Researcher: The target is a bacterial helicase, or possibly one domain of it. The binder is a nanobody, and each chain is numbered sequentially from its first residue.
Target sequence: MHTIDKNADGERRNIIYFDLETQKSAREVGGWSYVDRMKLAIAATFSTADQQYTTFQEADVERLINQLTKADLIVGFNLKGFDYVVLRPYTRINLWQLPTFDMLEHVRRTLGFRLSLDALAKETLRESKSADGLQSLRWWKAGKIDLVAEYCRKDVEITKRLYEYACQHGYLLFRGRDGRVRRVNTTSW
Starting binder sequence: QVQLVESGGGLVQAGDSLRLSCAASGRTEDILSSGWFRQALGKEREFVAVIYHNDGDTYYTDSVKGRFTISRDNAKNTVYLQMNSLKPEDTAVYYCARAVEYYGIAGILPDEYDYWGQGTQVTVSS

In silico complex, binder last:
């Protein structure tokens, strides 16, 4: 483990892996400048202190935010550019001040360009996503909330497995433009 | 559902500038990233530049850094590639591309882009 195992109180460090799905698409809210109008459909977290997944609907958003504010670290993918923007209307807390490890941000800094979560998962974990955000939106609009929750929780699981792999091995894998498998250096994670 | 039309190509001399435009029509509100690729005769299509619509971040392939600038005009639904200090090795068909994937954002790989234009020829003579 490359990080401190305990928080300031001497308790085991609580990492919260986090992802969410929205009620509305960028199209429905008028473009990517209006992510804060998309509204929370389902969020999911995994707490390392509790070793449990938790799912939240919009009515549970205060409880979600409370969990995030108590975390020693929040880990996710594009949290600063997307998830926190979706949550901003629900709270007065400045979510960007929370202790955050945004995997997209770190990948971008290391490589000079961005990679998708699926691109990393495909090569690193031999996993392909079975659905995308548009499918999640279709499920939400059809009232299939359990499918949205399952999809969201799966993305949290993939995010957690990628972060753990990176901490353990010092790299993540992706397929480059020449068709060859390449590494993202993660020794500083 | 999205149609892309490139324009602005042509024949120029080394050292000259060109500005390529990529106008999009159709349902474009879902587009998160826009890129430029190029394909020289006998070579594979290669990444040139990308701009992300949500925060304006950009990335360029090394051979064009400092010479090319990607930009967008939201009101016109148009993405531009300003190409300065052109070299003969910049000769290629230039393609614009757009991606709707907002989770795991498109980067440098052509397969990550959902919509493509027909291409515009840029020829730089020595």
């Amino acid at each position: 483990m490359h990080t401190i195992d305990k928080n300031a109180d001497g308790e085991r460090r609580n990492i919260i892996y986090f992802d969410l799905e929205t009620q509305k698409s960028a199209r429905e809210v008028g473009g990517w400048s209006y992510v804060d109008r998309m509204k929370l459909a389902i969020a999911a977290t995994f707490s390392t202190a509790d070793q449990q997944y938790t799912t939240f609907q919009e009515a549970d958003v205060e409880r979600l935010i409370n969990q995030l504010t108590k975390a020693d670290l929040i880990v996710g993918f594009n949290l600063k550019g997307f998830d926190y923007v979706v949550l901003r209307p629900y709270t007065r807390i400045n979510l960007w001040q929370l202790p955050t490890f945004d995997m997209l941000e770190h990948v971008r800094r290391t490589l000079g360009f961005r990679l998708s979560l699926d691109a990393l998962a495909k090569e690193t974990l031999r996993e392909s996503k079975s659905a995308d955000g548009l499918q999640s939106l279709r499920w939400w609009k059809a009232g299939k909330i359990d499918l949205v929750a399952e999809y969201c929780r799966k993305d949290v699981e993939i995010t957690k497995r990628l972060y753990e792999y990176a901490c353990q091995h010092g790299y993540l894998l992706f397929r480059g433009r020449d068709g060859r498998v390449r590494r993202v250096n993660t020794t500083s994670w | 559902q999205v149609q892309l039309v490139e324009s602005g190509g042509g024949l120029v001399q080394a050292g000259d500038s060109l500005r390529l435009s990529c106008a999009a029509s159709g349902r474009t509100e879902d587009i998160l990233s826009s890129g430029w690729f190029r394909q020289a005769l006998g070579k594979e299509r290669e990444f040139v530049a990308v701009i992300y619509h949500n925060d304006g971040d950009t990335y360029y392939t090394d051979s064009v850094k400092g010479r090319f600038t990607i930009s967008r005009d939201n009101a016109k639904n148009t993405v531009y590639l300003q190409m300065n200090s052109l070299k003969p090795e910049d000769t290629a068909v230039y393609y614009c591309a757009r991606a709707v994937e907002y989770y795991g954002i498109a980067g440098i790989l052509p397969d990550e882009y959902d919509y493509w234009g027909q291409g515009t020829q840029v020829t730089v003579s020595s």
The structures and the binding verdicts alike are computed, the verdicts resting on how predicted interfaces score, and nothing here is measured.

Researcher: The first step is I105→L, in the binder's CDR3. How does it fare?

Modeller: It is favored by the calculation and becomes the baseline. I105 sits against the target's L104 and R114. In the new model the binder shifts, and L105 lies against L115, F174, G176 and R177 instead. The two side chains are equally large and greasy, so the difference is probably one of shape.

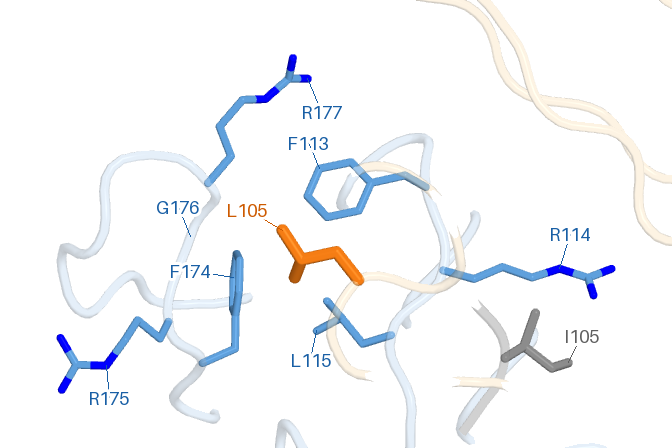
I105→L near target residues F113, R114, L115, F174, R175, G176 and R177, with the old side chain gray, the new one orange and the target blue. In every panel, a dashed line is a polar contact in that particular model; the text follows the consensus of the predictions, so the two can differ.

Researcher: Next is N54→I, in CDR2, on the new baseline.

Modeller: The calculation favors this one too, and it is carried forward. N54 touches only the target's W32. I54 keeps that contact and adds V35 and F82. This patch of the target is largely greasy, so a hydrophobic side chain probably suits it better than a polar amide.

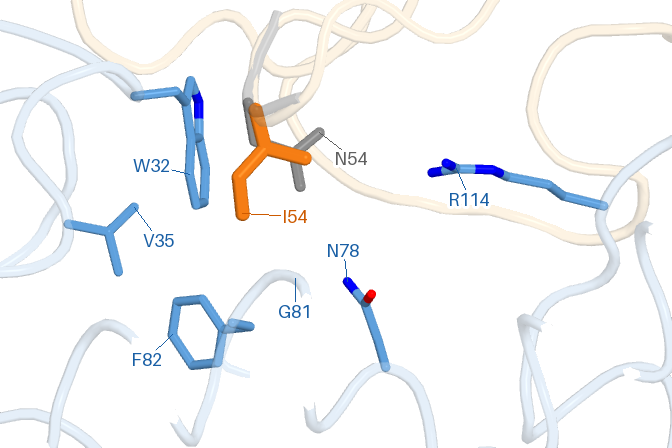
N54→I near target residues W32, V35, N78, G81, F82 and R114.

Researcher: Back to position 105 in CDR3, with the swap L105→V.

Modeller: This is strongly disfavored, so L105 stays. The leucine's contacts with L115, F174, G176 and R177 vanish, and V105 only grazes the target's S116. The binder shifts again, and binder residues H53, I54 and D57 each lose a contact. Valine is also hydrophobic but smaller, so it may simply fill this site too poorly.

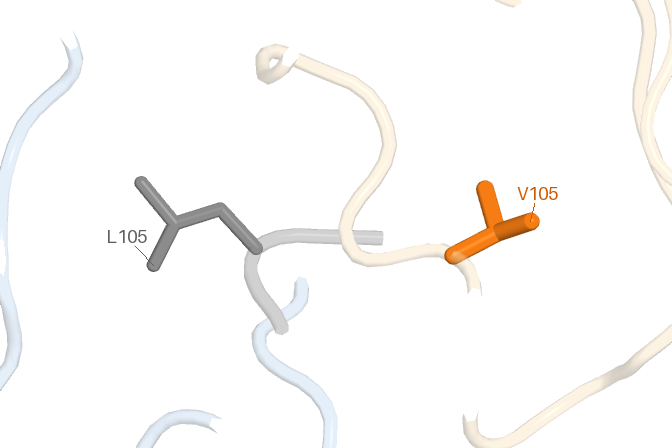
L105→V, with no target residue close enough to be drawn.

Researcher: What about D30→L, in CDR1?

Modeller: The calculation disfavors it heavily, and the baseline keeps D30. The aspartate lies beside the target's R27, and its backbone hydrogen-bonds to the target's W32. L30 still touches R27, but that hydrogen bond is gone. The likelier loss is charge: an acid suits an arginine neighbor, and leucine offers it nothing equivalent.

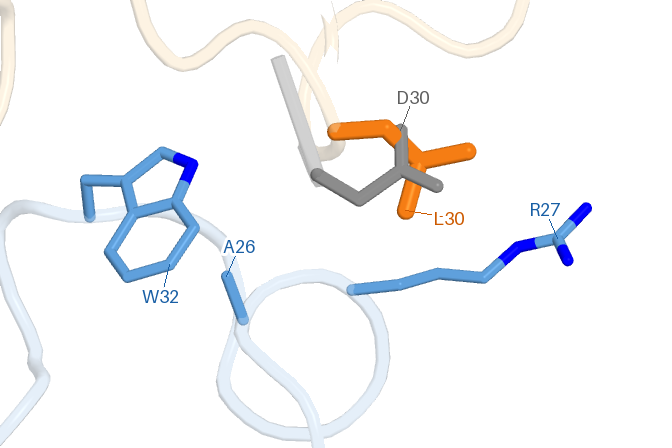
D30→L near target residues A26, R27 and W32.

Researcher: Now two swaps together: L32→W in CDR1 and E101→R in CDR3.

Modeller: The pair is favored, and both enter the baseline. The binder's W32 rests on the target's own W32, just as L32 did. E101 has no steady partner, whereas R101 forms a salt bridge with the target's D132, a sensible match of opposite charges. The binder's Y102 also gains a hydrogen bond to the backbone of L115. D30 loses its backbone hydrogen bond to the target's W32, so that bond is evidently not essential. Nothing here separates the two swaps, so neither earns the credit alone.

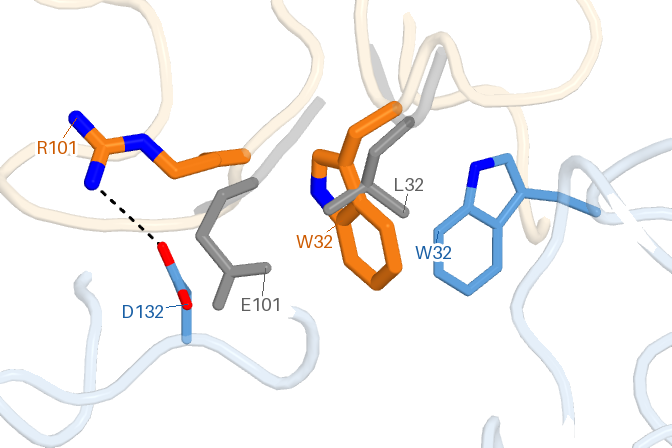
L32→W and E101→R near target residues W32 and D132.

Researcher: Then D57→R, in CDR2.

Modeller: Strongly disfavored, and D57 remains. The aspartate forms salt bridges with two target arginines, R108 and R114. With R57, the model no longer settles on a reliable placement for the binder. The probable reason is charge, since a third positive group would face two that are already there.

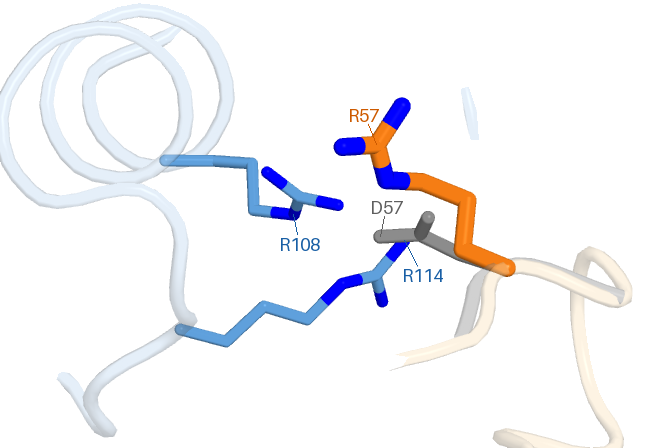
D57→R laid onto the earlier design's pose, near target residues R108 and R114.

Researcher: Another pair, both in CDR2: I54→W and D55→Y.

Modeller: Together they are disfavored by a wide margin, and neither is kept. W54 holds on to the target's W32 and V35, adds S33 and a hydrogen bond to the backbone of G81, but leaves F82. D55 gives up its salt bridge with the target's R114; Y55 rests on that arginine and hydrogen-bonds to N78. The lost charge pair is a plausible cause, but the swaps were made together, so the tryptophan may be at fault as well.

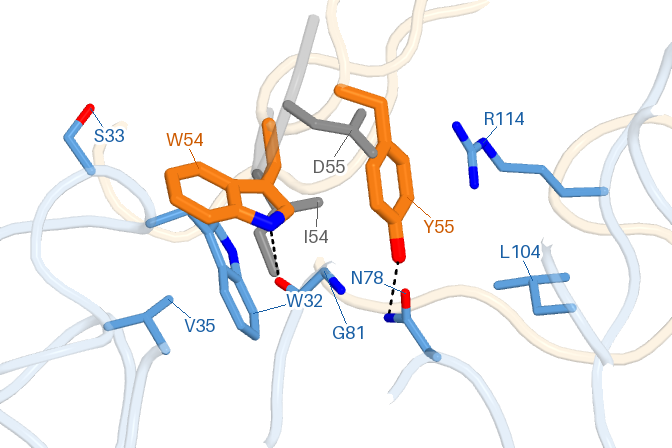
I54→W and D55→Y near target residues W32, S33, V35, N78, G81, L104 and R114.

Researcher: The next step is I108→L, in CDR3.

Modeller: This swap is favored by the calculation, and L108 joins the baseline. Before and after, the side chain lies against the target's F113 and R177. Elsewhere, I54 loses its touch on F82. The listed contacts don't explain the gain; they show only that a greasy residue fits here in either form.

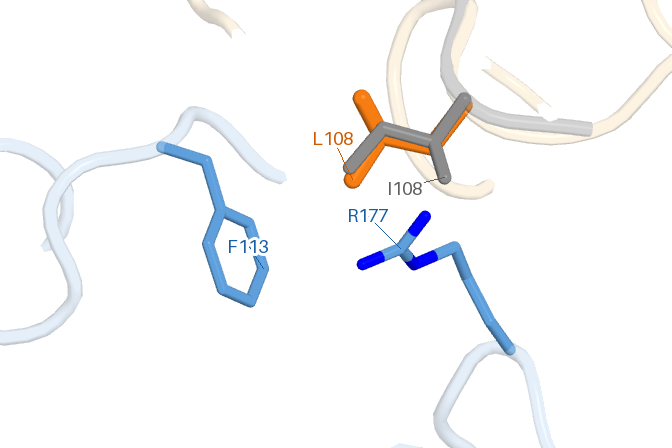
I108→L near target residues F113 and R177.

Researcher: R101→Y returns to the CDR3 position that changed earlier.

Modeller: It is strongly disfavored, so the arginine stays. R101 pairs with the target's D132 and also lies along L134. Y101 leaves the model without a dependable placement. Tyrosine can cover a greasy neighbor but carries no positive charge for D132, which is probably what counts.

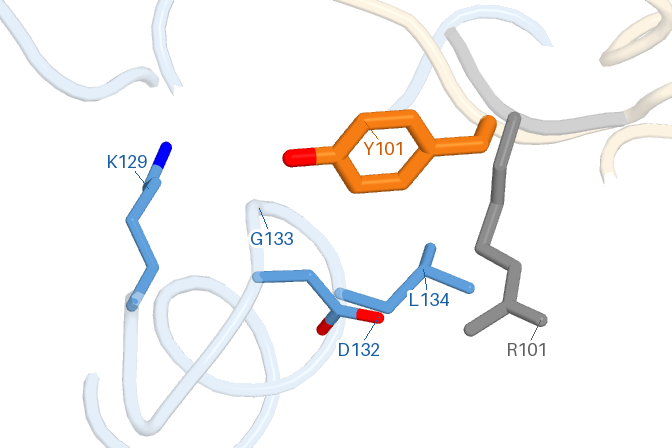
R101→Y near target residues K129, D132, G133 and L134.

Researcher: And D57→Y, at the CDR2 position where arginine has been tried?

Modeller: The calculation comes down hard against this as well, and D57 is retained. Again the salt bridges to the target's R108 and R114 have no replacement, and the predicted placement becomes unreliable. Arginine brought the wrong charge and tyrosine brings none, so both results fit a need for a negative side chain.

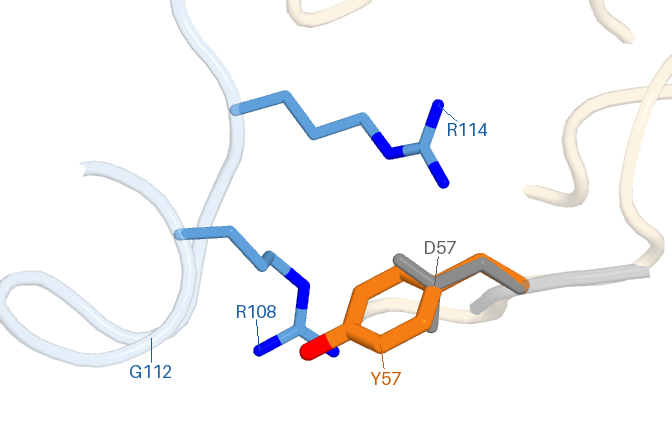
D57→Y laid onto the earlier design's pose, near target residues R108, G112 and R114.

Researcher: G104→I puts a large side chain in the middle of CDR3.

Modeller: That is heavily disfavored, and the glycine stays. G104 hydrogen-bonds through its backbone to the target's S116. I104 loses those bonds and lies against F77, N78 and L104 instead, while the binder's D57 and R101 each lose a contact. The added bulk probably keeps the loop from sitting as close to S116.

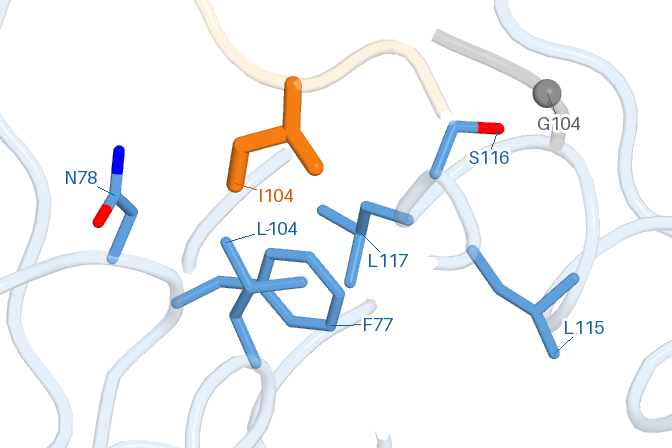
G104→I near target residues F77, N78, L104, L115, S116 and L117.

Researcher: Two CDR3 swaps come next, Y102→F and L108→N.

Modeller: The pair is strongly disfavored, and the baseline doesn't move. Y102 touches the target's F77 and S116, and its side chain hydrogen-bonds to the backbone of L115. Phenylalanine can't make that bond. L108 lies on F113 and R177, where asparagine is polar rather than greasy. With both in place the predicted pose is not trustworthy, and the step can't say which swap does the harm.

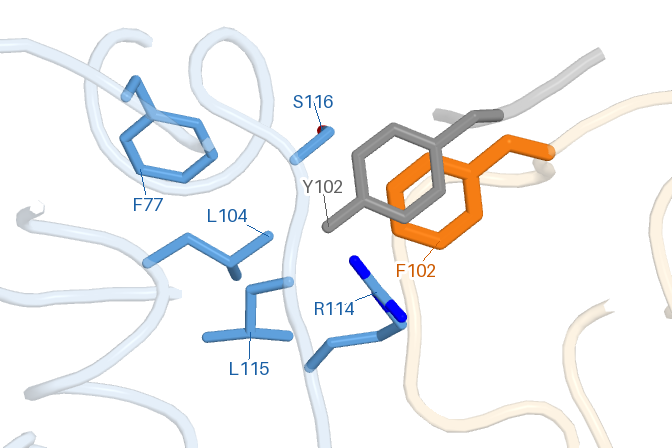
Y102→F near target residues F77, L104, R114, L115 and S116.

Researcher: Y103→F, the neighboring CDR3 position?

Modeller: The calculation is neutral: neither favored nor disfavored, so Y103 stays. Tyrosine and phenylalanine alike just brush the target's S116. The binder's R101 loses its contact with L134, with no visible penalty. The hydroxyl at 103 seems to have little to do here.

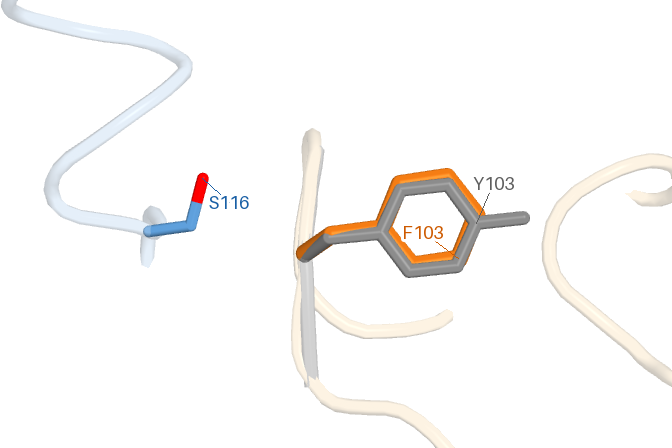
Y103→F near target residue S116.

Researcher: The same kind of swap in CDR2 is Y59→F.

Modeller: No real change is predicted, and the baseline keeps Y59. Both side chains rest on the target's G112 and F113. The aromatic ring is what they share, so the hydroxyl is probably dispensable.

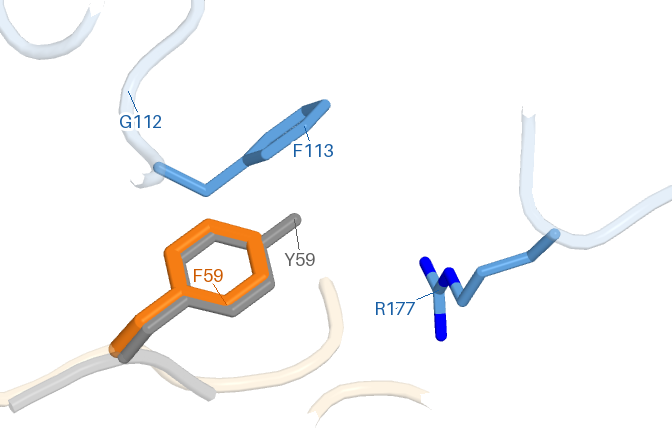
Y59→F near target residues G112, F113 and R177.

Researcher: Next, Y52→Q in CDR2 together with L109→E in CDR3.

Modeller: Strongly disfavored, and both original residues stay. Y52 lies against the target's R114 and L109 against R177. Neither replacement has a reliable modelled contact. A glutamate near R177 might look attractive on charge, but no salt bridge is predicted. Both swaps trade a largely nonpolar surface for a polar one, which may be the trouble, though their effects can't be separated.

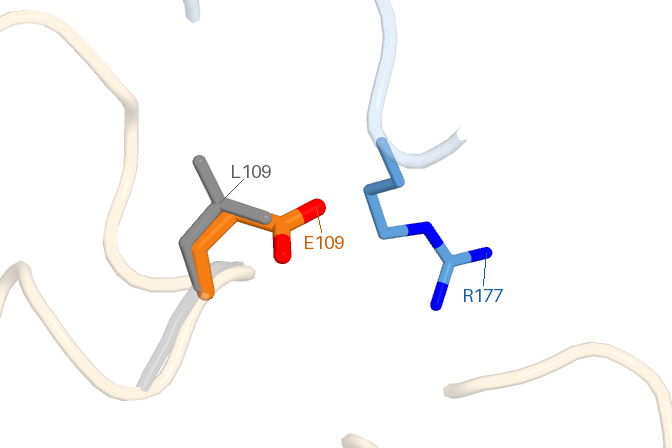
L109→E laid onto the earlier design's pose, near target residue R177.

Researcher: W32→F in the binder's CDR1 is paired with G104→S in CDR3.

Modeller: This combination comes out level with the baseline, which is left as it was. F32 still rests on the target's W32, so another aromatic ring serves there. S104 keeps one backbone hydrogen bond with S116 and loses the other. Serine is far smaller than isoleucine, which may be why it is tolerated. Since the swaps came together, a small gain in one could mask a small loss in the other.

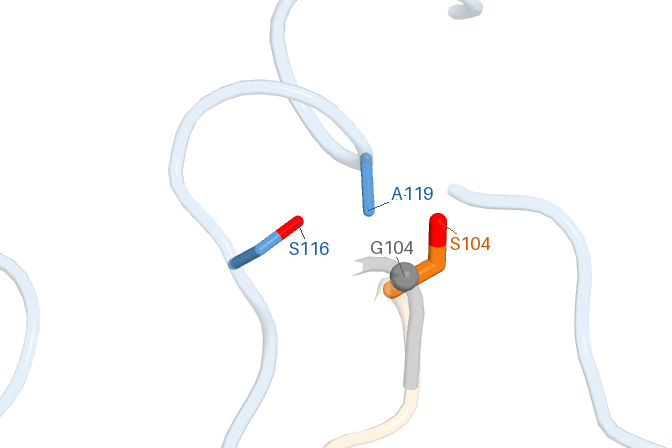
G104→S near target residues S116 and A119.

Researcher: And Y52→W with Y59→Q, both in CDR2?

Modeller: The pair is disfavored, plainly but less severely than many, and is not adopted. W52 still lies on the target's R114. Q59 stays against F113 and hydrogen-bonds to the backbone of G112, but it is no longer aromatic. Losing that ring is a reasonable suspect, though W52 can't be cleared.

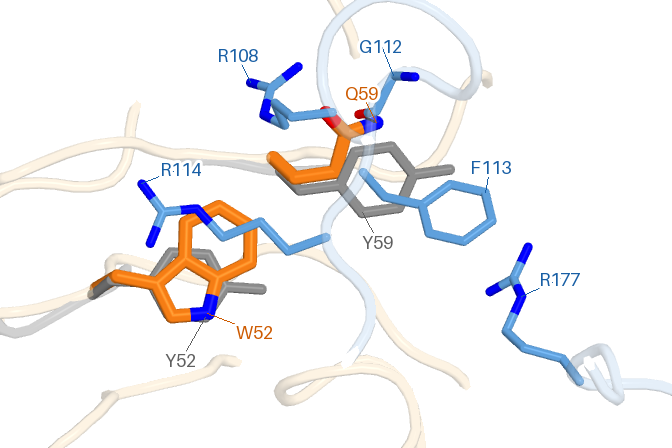
Y59→Q and Y52→W near target residues R108, G112, F113, R114 and R177.

Researcher: Which design stands as the overall best?

Modeller: The one reached with I108→L. It carries five swaps from the start: L32→W, N54→I, E101→R, I105→L and I108→L. The calculation favors it over the starting binder by a large margin, and its predicted interface is confident.
Final binder sequence: QVQLVESGGGLVQAGDSLRLSCAASGRTEDIWSSGWFRQALGKEREFVAVIYHIDGDTYYTDSVKGRFTISRDNAKNTVYLQMNSLKPEDTAVYYCARAVRYYGLAGLLPDEYDYWGQGTQVTVSS

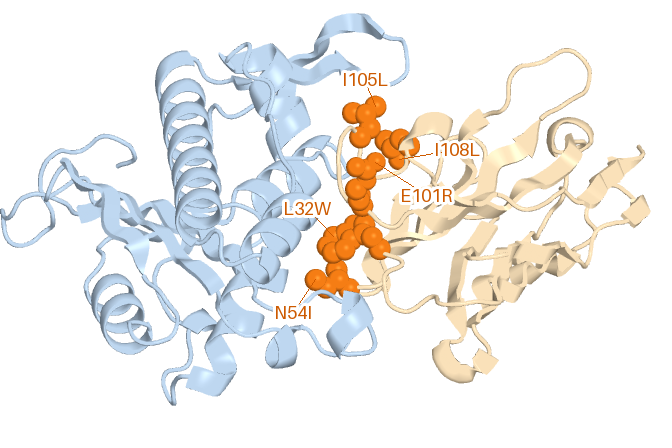
The whole final complex, with the target pale blue, the binder pale orange and the side chains that differ from the start shown as orange spheres.

Researcher: What does this target want from a binder, then?

Modeller: The predictions favor matching charges first. The target's R108 and R114 call for an acid at binder position 57, where arginine and tyrosine both fail. D55 also pairs with R114, though it was only tested alongside another swap. D30 suits the target's R27 better than leucine does. Facing D132, R101 is favored over tyrosine; its advantage over glutamate is less certain, because that change came with L32→W.

Greasy contacts come next. Leucine is preferred at 105, over both isoleucine and valine, and at 108 over isoleucine. Isoleucine at 54 suits the patch around the target's W32 and V35 better than asparagine. An aromatic residue at 32 looks suitable against the target's W32, and one at 59 against F113, where the hydroxyl is not needed. Y52, Y102 and L109 are best kept, although the evidence for each comes from paired swaps.

Position 104 should stay small so that the backbone can reach S116: glycine works, serine appears tolerable and isoleucine does not. What to avoid is a lost or reversed charge beside the target's arginines, bulk at 104, and polar replacements on the greasy contacts.